# Editing an antibody Fv against Nicotiana SKP1-like protein 11

The starting design was an antibody Fv modelled against SKP1-like protein 11 from Nicotiana, where it sat across a strand, neighbouring helices and nearby loops. Nothing was measured: all structures and outcomes here are computed predictions.

Target sequence: MSSEKLLTLKTSDGAEFQIEEAVAVRSQLIKNMAEAEGAIHLPNVRSDTMIKVIEYWKKHSEKGISEDELNNFDKNLVKLHHSDLFELVVAANFLADR

Starting design: VH: QVQLQESGPGLVEPSGTLSLTCAVSGGSINSKYIWTWVRQTPGTGLEWIGEIYVDQGFLYNPSLKSRVTISVDKSKNQFSLKLSSVIAADTAAYYCARSYLLDRPFEYWGQGTLVTVSS VL: DIQMTQSPSSLSASVGDRVSITCRASQNISDKLNWYQQKPGKAPKLLINAASNLQSGVPSRVSGSGSGTDFTLTISSLQSEDFATYYCQQDYRRPSTFGQGTKVEIK

Backbone model:
């Protein structure tokens, strides 16, 4: 395991996540906030959405992963009720992940 | 098949720390699942305590937040609950449970262990 | 927190009866409603997830319906092994919350 910097993310419903900075830099908001000390508070992202976002970040940060594997992962990730999909889109817009 | 089994002291003194371990067999503790503690009393019924996202994070019930710690020992294939500063109201049957990361019903439960908080 | 209210708190029934248990959420939870059965001294057992998806090994006389705020568990012809306490649970938002339970007793 790398000894890279870990970021602490706190969600709107009180979850606390630790994630490697290298994985989270896909989010321009997180990248910008990583310069500040302390936990990064995400007032518009709930824990269930954050889990999906983190799994997305980790999967898309893997080296050597095939396009077919990424597509299958992405299809499974967006296999949501429409309300869950809407909240995922809102969280991605807040995190500026695109 | 996956099996979960709670263990730990059944009696805890007030203001002490409740400490339980859930041993997992027939499968591995990993980030594919959510690993959870739930408790049950006749007065409060079933109450979700908190959950851990292996190598990612945790979420605790706000009613217990500062008193709860859930941790994982992957080498022993176990996860644990610590509840600090216990009071009589923390007397309950404690269960560990597993749910799928993206579909969250508790598909597997431990058998439960009774913890009594008494002087 | 999302409050889950079950009705009735208890009921008495005979083998062969049709019974229904209702669960109401304090806000819309889509179909994120699970049903559990619990017998004395045992952990809850998952019966239904996502309001209506019957778990493997659960007899077809058990069914679930509803969405939004109002949900129903139905046992179409009660058997002796169905005398237990039933709980609903929302997994739409954390903290995940349970109904207070419905005890199904032999008449």
């Amino acid at each position: 395991m790398s000894s890279e910097k870990l970021l602490t993310l706190k969600t709107s419903d009180g979850a606390e996540f630790q994630i490697e900075e290298a994985v989270a830099v896909r989010s321009q908001l997180i990248k910008n906030m990583a310069e500040a000390e302390g936990a990064i508070h995400l007032p518009n992202v709930r824990s269930d959405t954050m889990i999906k976002v983190i799994e997305y970040w980790k999967k898309h940060s893997e080296k050597g992963i095939s396009e077919d594997e990424l597509n299958n992962f992405d299809k499974n990730l967006v296999k949501l009720h429409h309300s869950d999909l809407f909240e995922l889109v809102v969280a991605a817009n807040f995190l500026a992940d695109r | 098949q996956v099996q979960l089994q709670e263990s730990g002291p059944g009696l805890v003194e007030p203001s002490g720390t409740l400490s339980l371990t859930c041993a997992v067999s027939g499968g591995s503790i990993n980030s594919k699942y959510i690993w959870t503690w739930v408790r049950q009393t006749p007065g409060t019924g079933l109450e979700w305590i908190g959950e851990i996202y292996v190598d990612q994070g945790f979420l605790y019930n706000p009613s217990l937040k500062s008193r709860v710690t859930i941790s994982v020992d992957k080498s022993k294939n176990q996860f644990s609950l610590k509840l600090s500063s216990v009071i009589a109201a923390d007397t309950a049957a404690y269960y560990c449970a597993r749910s799928y990361l993206l579909d969250r019903p508790f598909e597997y439960w431990g058998q439960g262990t009774l913890v009594t908080v008494s002087s | 927190d999302i409050q889950m209210t079950q009705s009735p708190s208890s009921l008495s029934a005979s083998v062969g009866d049709r019974v229904s248990i209702t669960c109401r959420a304090s806000q819309n939870i889509s179909d994120k409603l699970n049903w559990y059965q619990q017998k004395p001294g045992k952990a809850p057992k998952l019966l239904i997830n996502a309001a209506s998806n019957l778990q493997s090994g659960v007899p077809s006389r058990v069914s679930g319906s509803g969405s939004g705020t109002d949900f129903t568990l139905t046992i179409s012809s009660l058997q002796s092994e169905d005398f237990a306490t039933y709980y609903c649970q929302q997994d739409y938002r954390r903290p995940s919350t349970f109904g207070q339970g419905t005890k199904v007793e032999i008449k």

Binder residues carry H: or L: for the heavy or light chain and are numbered sequentially along each. Target residues have no prefix.

CDR-H2 lay along the target strand, with backbone hydrogen bonds from H:Q56 to Q18 and from H:F58 to E16. H:L59 covered D13, G14 and A15, while H:Y53 rested against F17 and I51. In CDR-H3, H:L101 and H:L102 met the helical residues I51 and K52. L:S30 hydrogen-bonded to H81, and salt bridges joined L:K32 to D84 and L:R93 to E87.

Each step was compared with the reference, meaning the best design up to that point.

## Step 1: H:L102K/L:D31I/L:Y92D

H:L102K/L:D31I/L:Y92D was about level with the reference, which stayed in place. H:K102 exchanged packing against K52 for a hydrogen bond to the K79 backbone. L:D92 gained a backbone hydrogen bond with R46, and L:I31 lost a faint contact with H81. Gains and losses may have cancelled.

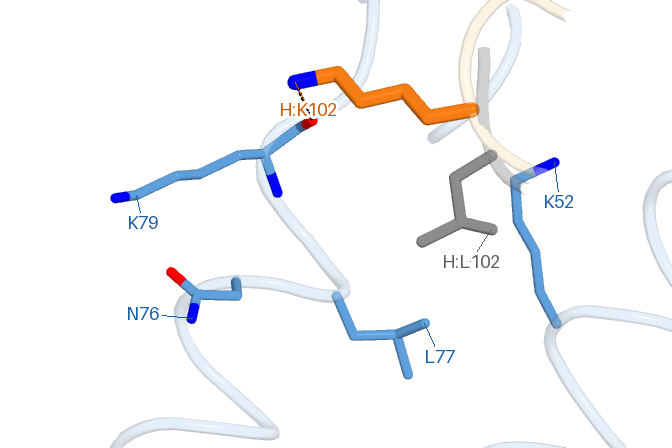
H:L102K is shown near K52, L77 and K79, with the old side chain gray, the new one orange and target residues blue. Each close-up shows one of several predicted models, with close polar atoms joined by dashes; the text counts only contacts that most of the models share.

## Step 2: H:L59V

H:L59V underperformed in silico. Leucine had spanned D13, G14 and A15, whereas valine reached only A15. Both are hydrophobic, so the shorter reach was the likely cost.

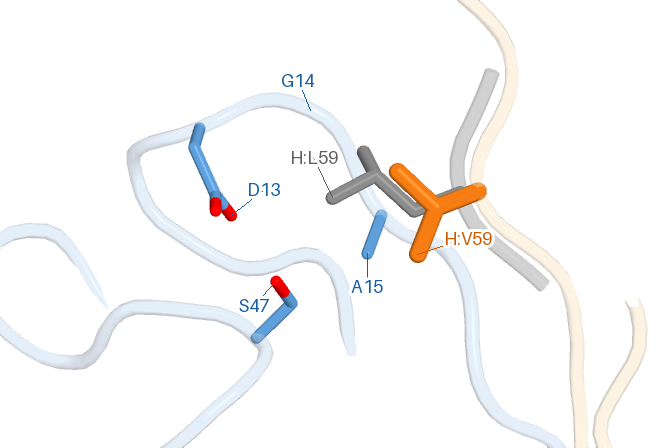
H:L59V is shown beside D13, G14 and A15.

## Step 3: H:I34R/H:Y53L

H:I34R/H:Y53L was far inferior by the score, and the variant could not be placed reliably. H:I34 had only grazed I51, but the H:Y53 ring had lain against both F17 and I51. Losing that aromatic surface was a plausible cause, though the edits were not separated.

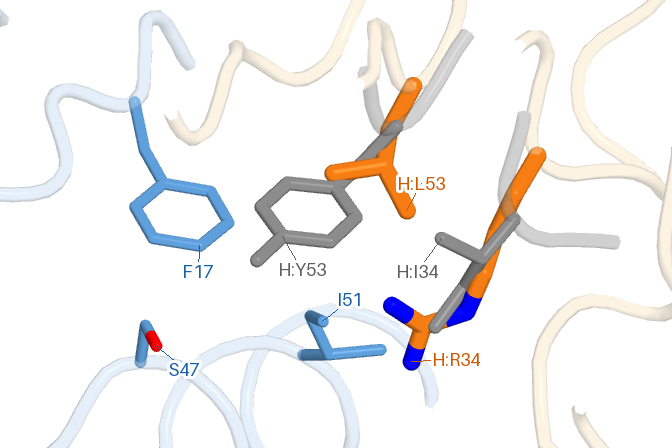
H:Y53L and H:I34R appear with F17, S47 and I51.

## Step 4: H:L59Q/L:R93Q/L:R94Q

H:L59Q/L:R93Q/L:R94Q underperformed heavily in silico, leaving the binding geometry uncertain. Glutamine made the H:L59 contact polar and removed the charge that paired L:R93 with E87. L:R94 had merely brushed D13 and S47, so the other losses seemed the likelier causes.

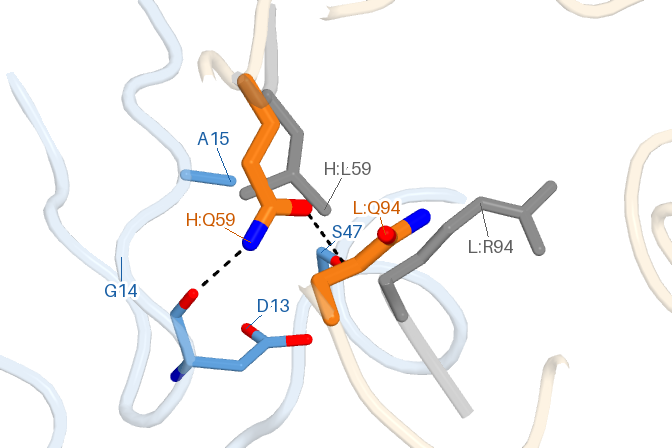
H:L59Q and L:R94Q are drawn near D13, A15 and S47.

## Step 5: L:R93E

By the score, L:R93E was inferior. Arginine had lain against R46 despite their shared positive charge, so glutamate might have seemed a better neighbour. Yet it hardly touched R46 and could not pair with E87. The arginine's packing and salt bridge apparently outweighed the repulsion.

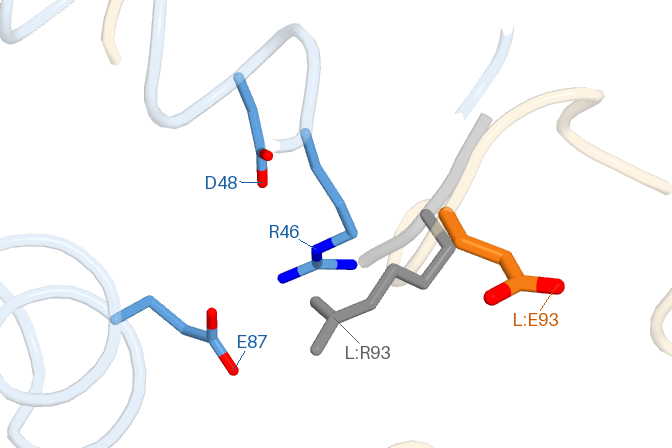
L:R93E is shown with R46, D48 and E87.

## Step 6: H:G57D/H:R104G/L:R93G

H:G57D/H:R104G/L:R93G proved far inferior by the score and gave no dependable pose. It put an acid near E16, removed an arginine near D48 and deleted the partner of E87. Each edit could have worsened the charge match with this acidic surface.

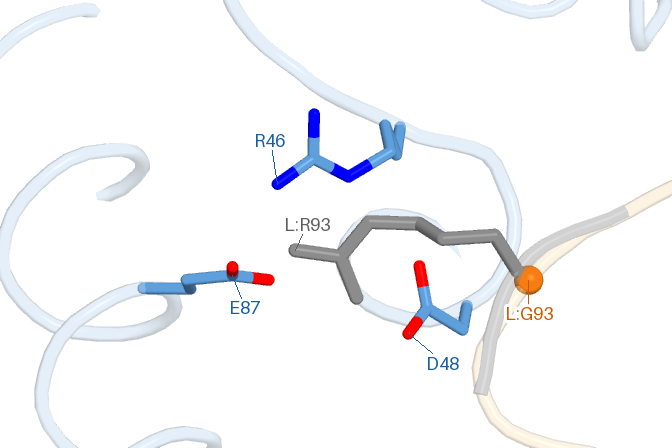
L:R93G is laid onto the earlier design's pose, near R46, D48 and E87.

## Step 7: H:Q56R

H:Q56R outperformed the reference in silico and was carried forward. The backbone hydrogen bond to Q18 survived, and the longer side chain now lay against K58. As with L:R93, packing seemed to compensate for a nearby like charge. Later references also showed H:R56 in a salt bridge with E55.

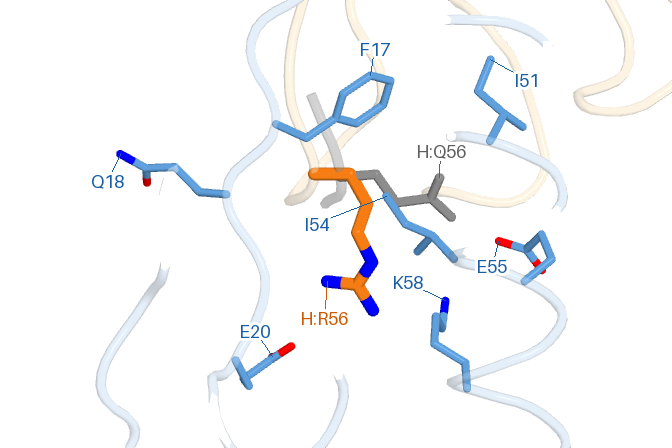
H:Q56R appears among F17, Q18, E55 and K58.

## Step 8: H:N30T/H:I34R/L:R94K

H:N30T/H:I34R/L:R94K was superior by the score and became the reference. H:R34 replaced a marginal contact at I51 with a salt bridge to D48, and the unedited H:R104 also paired with D48. H:T30 made no stable contact, and L:K94 stayed peripheral.

Charge pairing at D48 was the likeliest explanation, although no edit was isolated. Since H:I34R was tolerated here, suspicion for step 3 shifted toward H:Y53L.

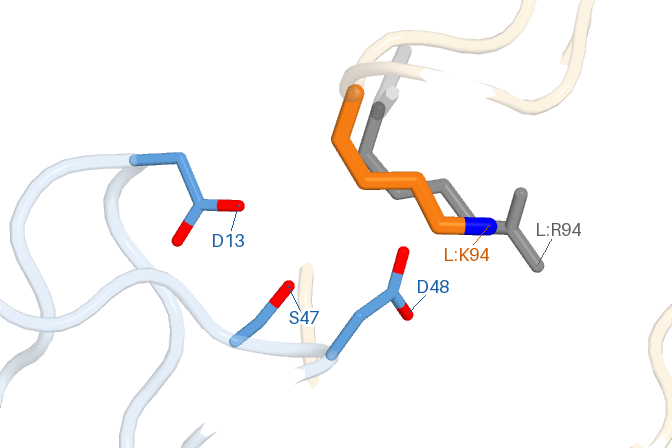
L:R94K is drawn with D13, S47 and D48.

## Step 9: H:G57A/L:S30N

In silico, H:G57A/L:S30N underperformed by a wide margin. Locally both edits looked useful: H:A57 met F17, and L:N30 traded the H81 hydrogen bond for packing there and a bond to S83. However, H:R56 lost its backbone bond to Q18 and its salt bridge to E55. Even a methyl group in place of H:G57 may have disturbed the loop.

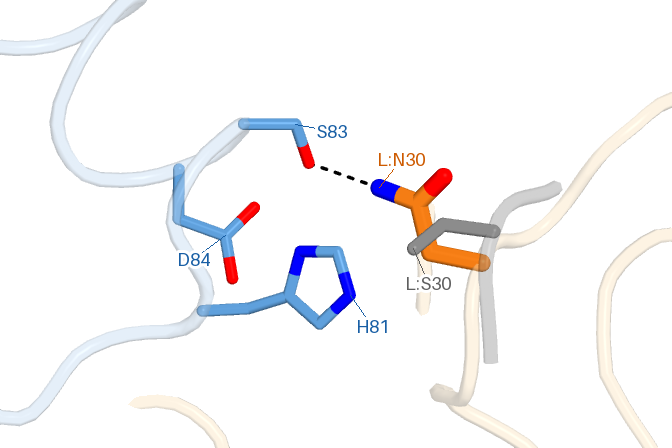
L:S30N is shown beside H81, S83 and D84.

## Step 10: H:F58T/H:L59R/H:L101S

H:F58T/H:L59R/H:L101S was far inferior by the score. H:T58 lost the backbone bond and packing with E16, H:S101 kept E55 but lost I51, and H:R56 gave up its E55 bridge and K58 packing. New polar contacts, including those from H:R59 to S47 and D48, apparently could not make up for this.

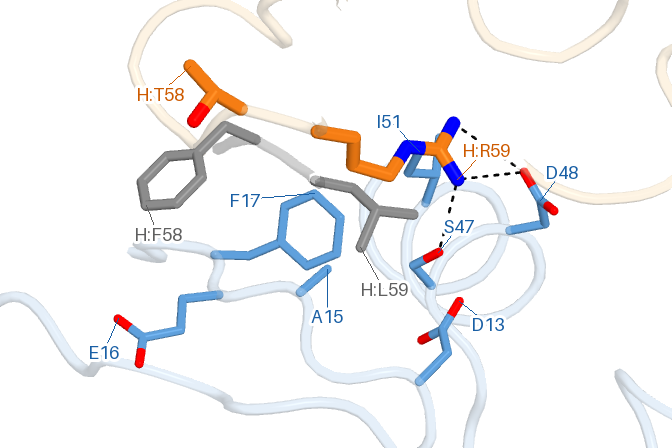
H:L59R and H:F58T appear with A15, E16, S47 and D48.

## Step 11: H:D55L/H:R104Q

H:D55L/H:R104Q underperformed severely in silico, with no trustworthy placement. H:D55 had only skimmed Q18, whereas H:R104 by now bridged both D48 and D84. Neutralising that arginine was the more obvious cost, though an effect of H:D55L on loop shape remained possible.

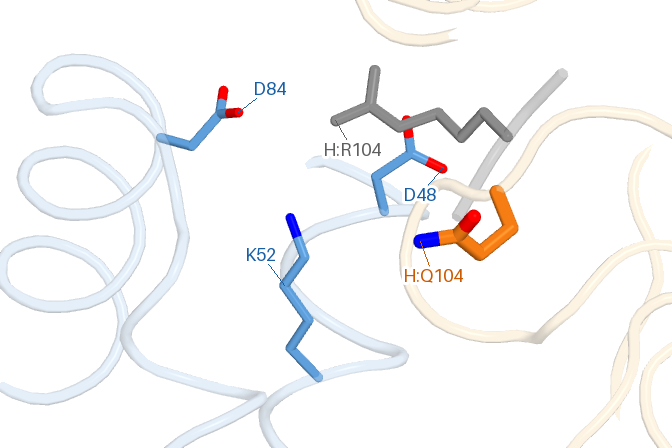
H:R104Q is drawn near D48, K52 and D84.

## Step 12: H:G57Y/H:F58R

By the score, H:G57Y/H:F58R was far inferior, and its pose was unresolved. H:G57 had sat lightly against E16 and F17, next to the backbone bond between H:F58 and E16. A bulky tyrosine may have crowded this pairing, and losing the phenylalanine ring may have added to the damage.

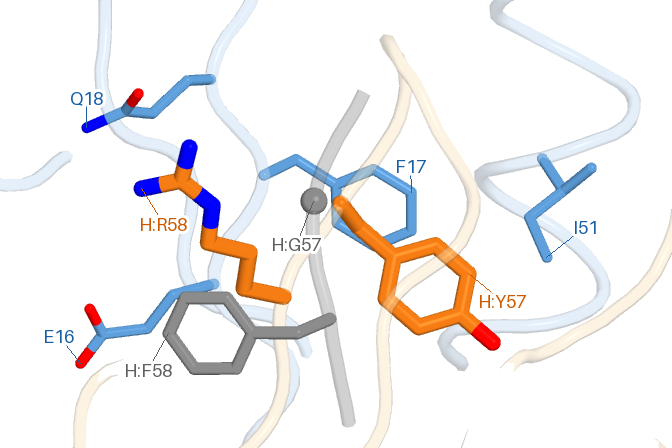
H:F58R and H:G57Y are shown with E16, F17 and Q18.

## Step 13: H:L59V

On the updated reference, H:L59V again underperformed in silico. Valine kept A15 but lost G14. L:Y92 and L:K94 gained contacts, while the salt bridges from H:R34 to D48 and from L:R93 to E87 disappeared, suggesting that the shortening was felt across the interface.

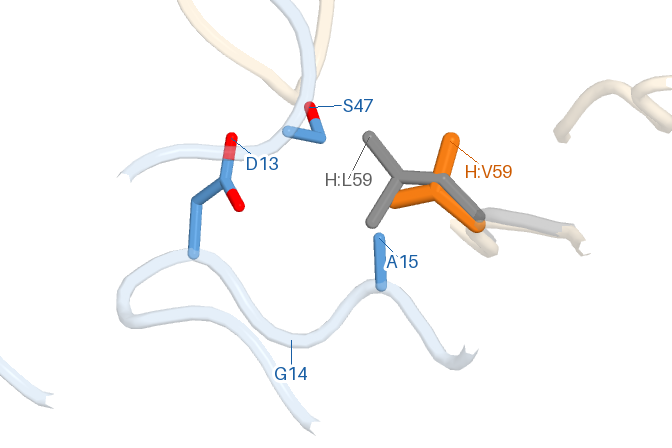
H:L59V appears near D13, G14, A15 and S47.

## Step 14: H:G57M

H:G57M alone was far inferior by the score. Methionine reached I54, but the binder shifted, H:Y53 left F17, and H:R56 lost its bonds to Q18 and E55. Together with the earlier replacements, this suggested that the loop needed glycine's small size or backbone freedom to lie along the strand.

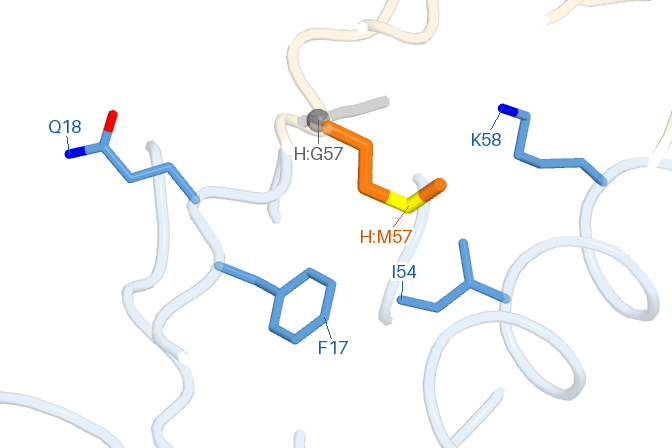
H:G57M is shown near F17, Q18, I54 and K58, with the old binder laid onto the new pose.

## Step 15: H:W35L/L:S30A

H:W35L/L:S30A outperformed the reference in silico and replaced it. Neither H:W35 nor its replacement made steady target contact, and L:A30 gave up the hydrogen bond to H81. Elsewhere, H:L102 gained packing against E55. An indirect adjustment of CDR-H3 was possible, but the contacts did not clearly explain the gain.

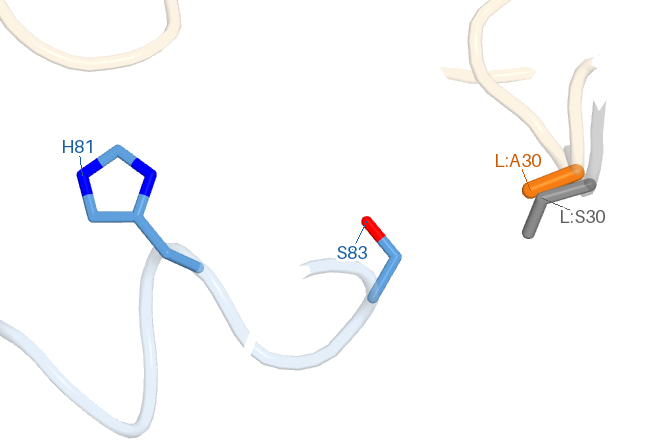
L:S30A is drawn beside H81 and S83.

## Step 16: H:L59P/L:D31V

H:L59P/L:D31V underperformed greatly in silico and yielded no reliable complex. L:D31 had scarcely touched S83, while H:L59 had covered D13, G14 and A15. Proline lacks leucine's reach and restricts the backbone, so it may also have upset the adjacent pairing with E16.

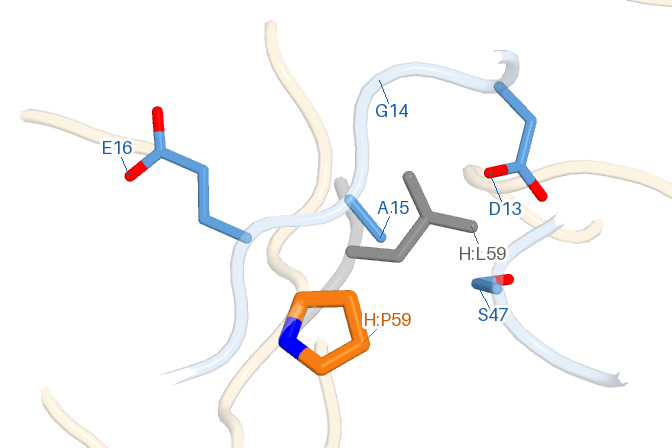
H:L59P appears with D13, G14, A15 and E16.

## Step 17: H:D55Q/L:R93Q

H:D55Q/L:R93Q came out far inferior by the score. H:Q55 still only grazed Q18, but L:Q93 lost both R46 and E87. The binder shifted, gaining CDR-H1 contacts with E55 and K58 while losing the H:F58 backbone bond and the H:R56 salt bridge. This fitted an anchoring role for L:R93, without excluding an effect of H:D55Q.

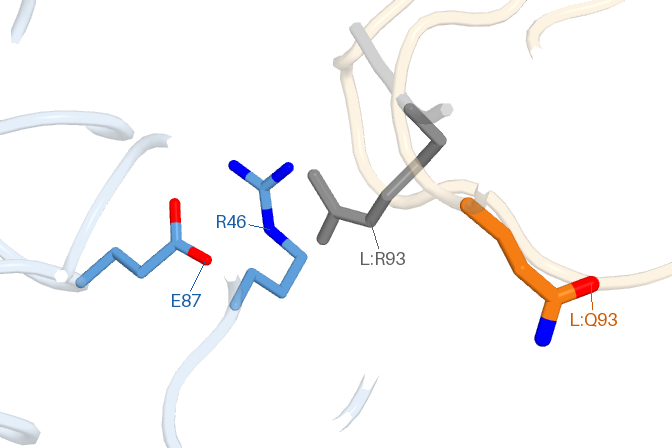
L:R93Q is shown with R46 and E87.

## The final design

The best design came from step 15 and was far superior to the start by the score, with a confidently predicted interface. It carried H:N30T/H:I34R/H:W35L/H:Q56R/L:S30A/L:R94K.

Final design: VH: QVQLQESGPGLVEPSGTLSLTCAVSGGSITSKYRLTWVRQTPGTGLEWIGEIYVDRGFLYNPSLKSRVTISVDKSKNQFSLKLSSVIAADTAAYYCARSYLLDRPFEYWGQGTLVTVSS VL: DIQMTQSPSSLSASVGDRVSITCRASQNIADKLNWYQQKPGKAPKLLINAASNLQSGVPSRVSGSGSGTDFTLTISSLQSEDFATYYCQQDYRKPSTFGQGTKVEIK

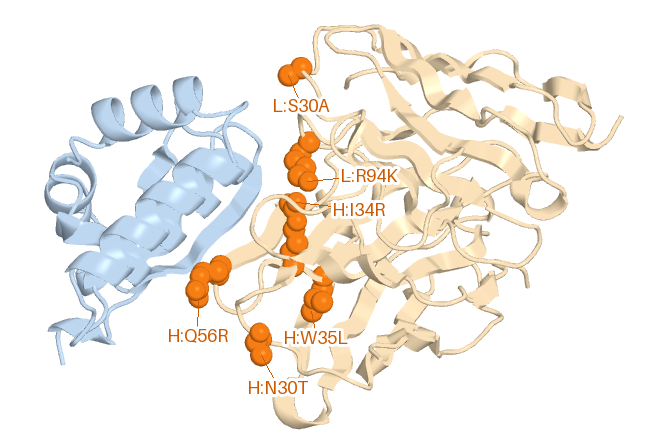
The whole final complex is shown with the target pale blue, the binder pale orange and side chains that differ from the start as orange spheres.

## What this target wants from a binder

The predictions favored a CDR-H2 backbone paired with E16 and Q18. Around that pairing they favored arginine at H:56 to reach E55 and K58, glycine at H:57, and leucine at H:59 to cover D13 through A15. Aromatic H:Y53 and H:F58 and hydrophobic H:L101 also seemed worth keeping, although they were only changed alongside other residues.

They also favored positive side chains facing the target's acids: H:R34 and probably H:R104 near D48, and L:R93 at E87. L:K32 paired with D84 but was never edited. H:102 and L:30 appeared more tolerant of change.

The edits to avoid were adding a side chain at H:57, shortening H:L59, and removing or reversing the charge of L:R93. Variants that gained side-chain contacts but lost a backbone bond to the target strand were consistently predicted to fare much worse.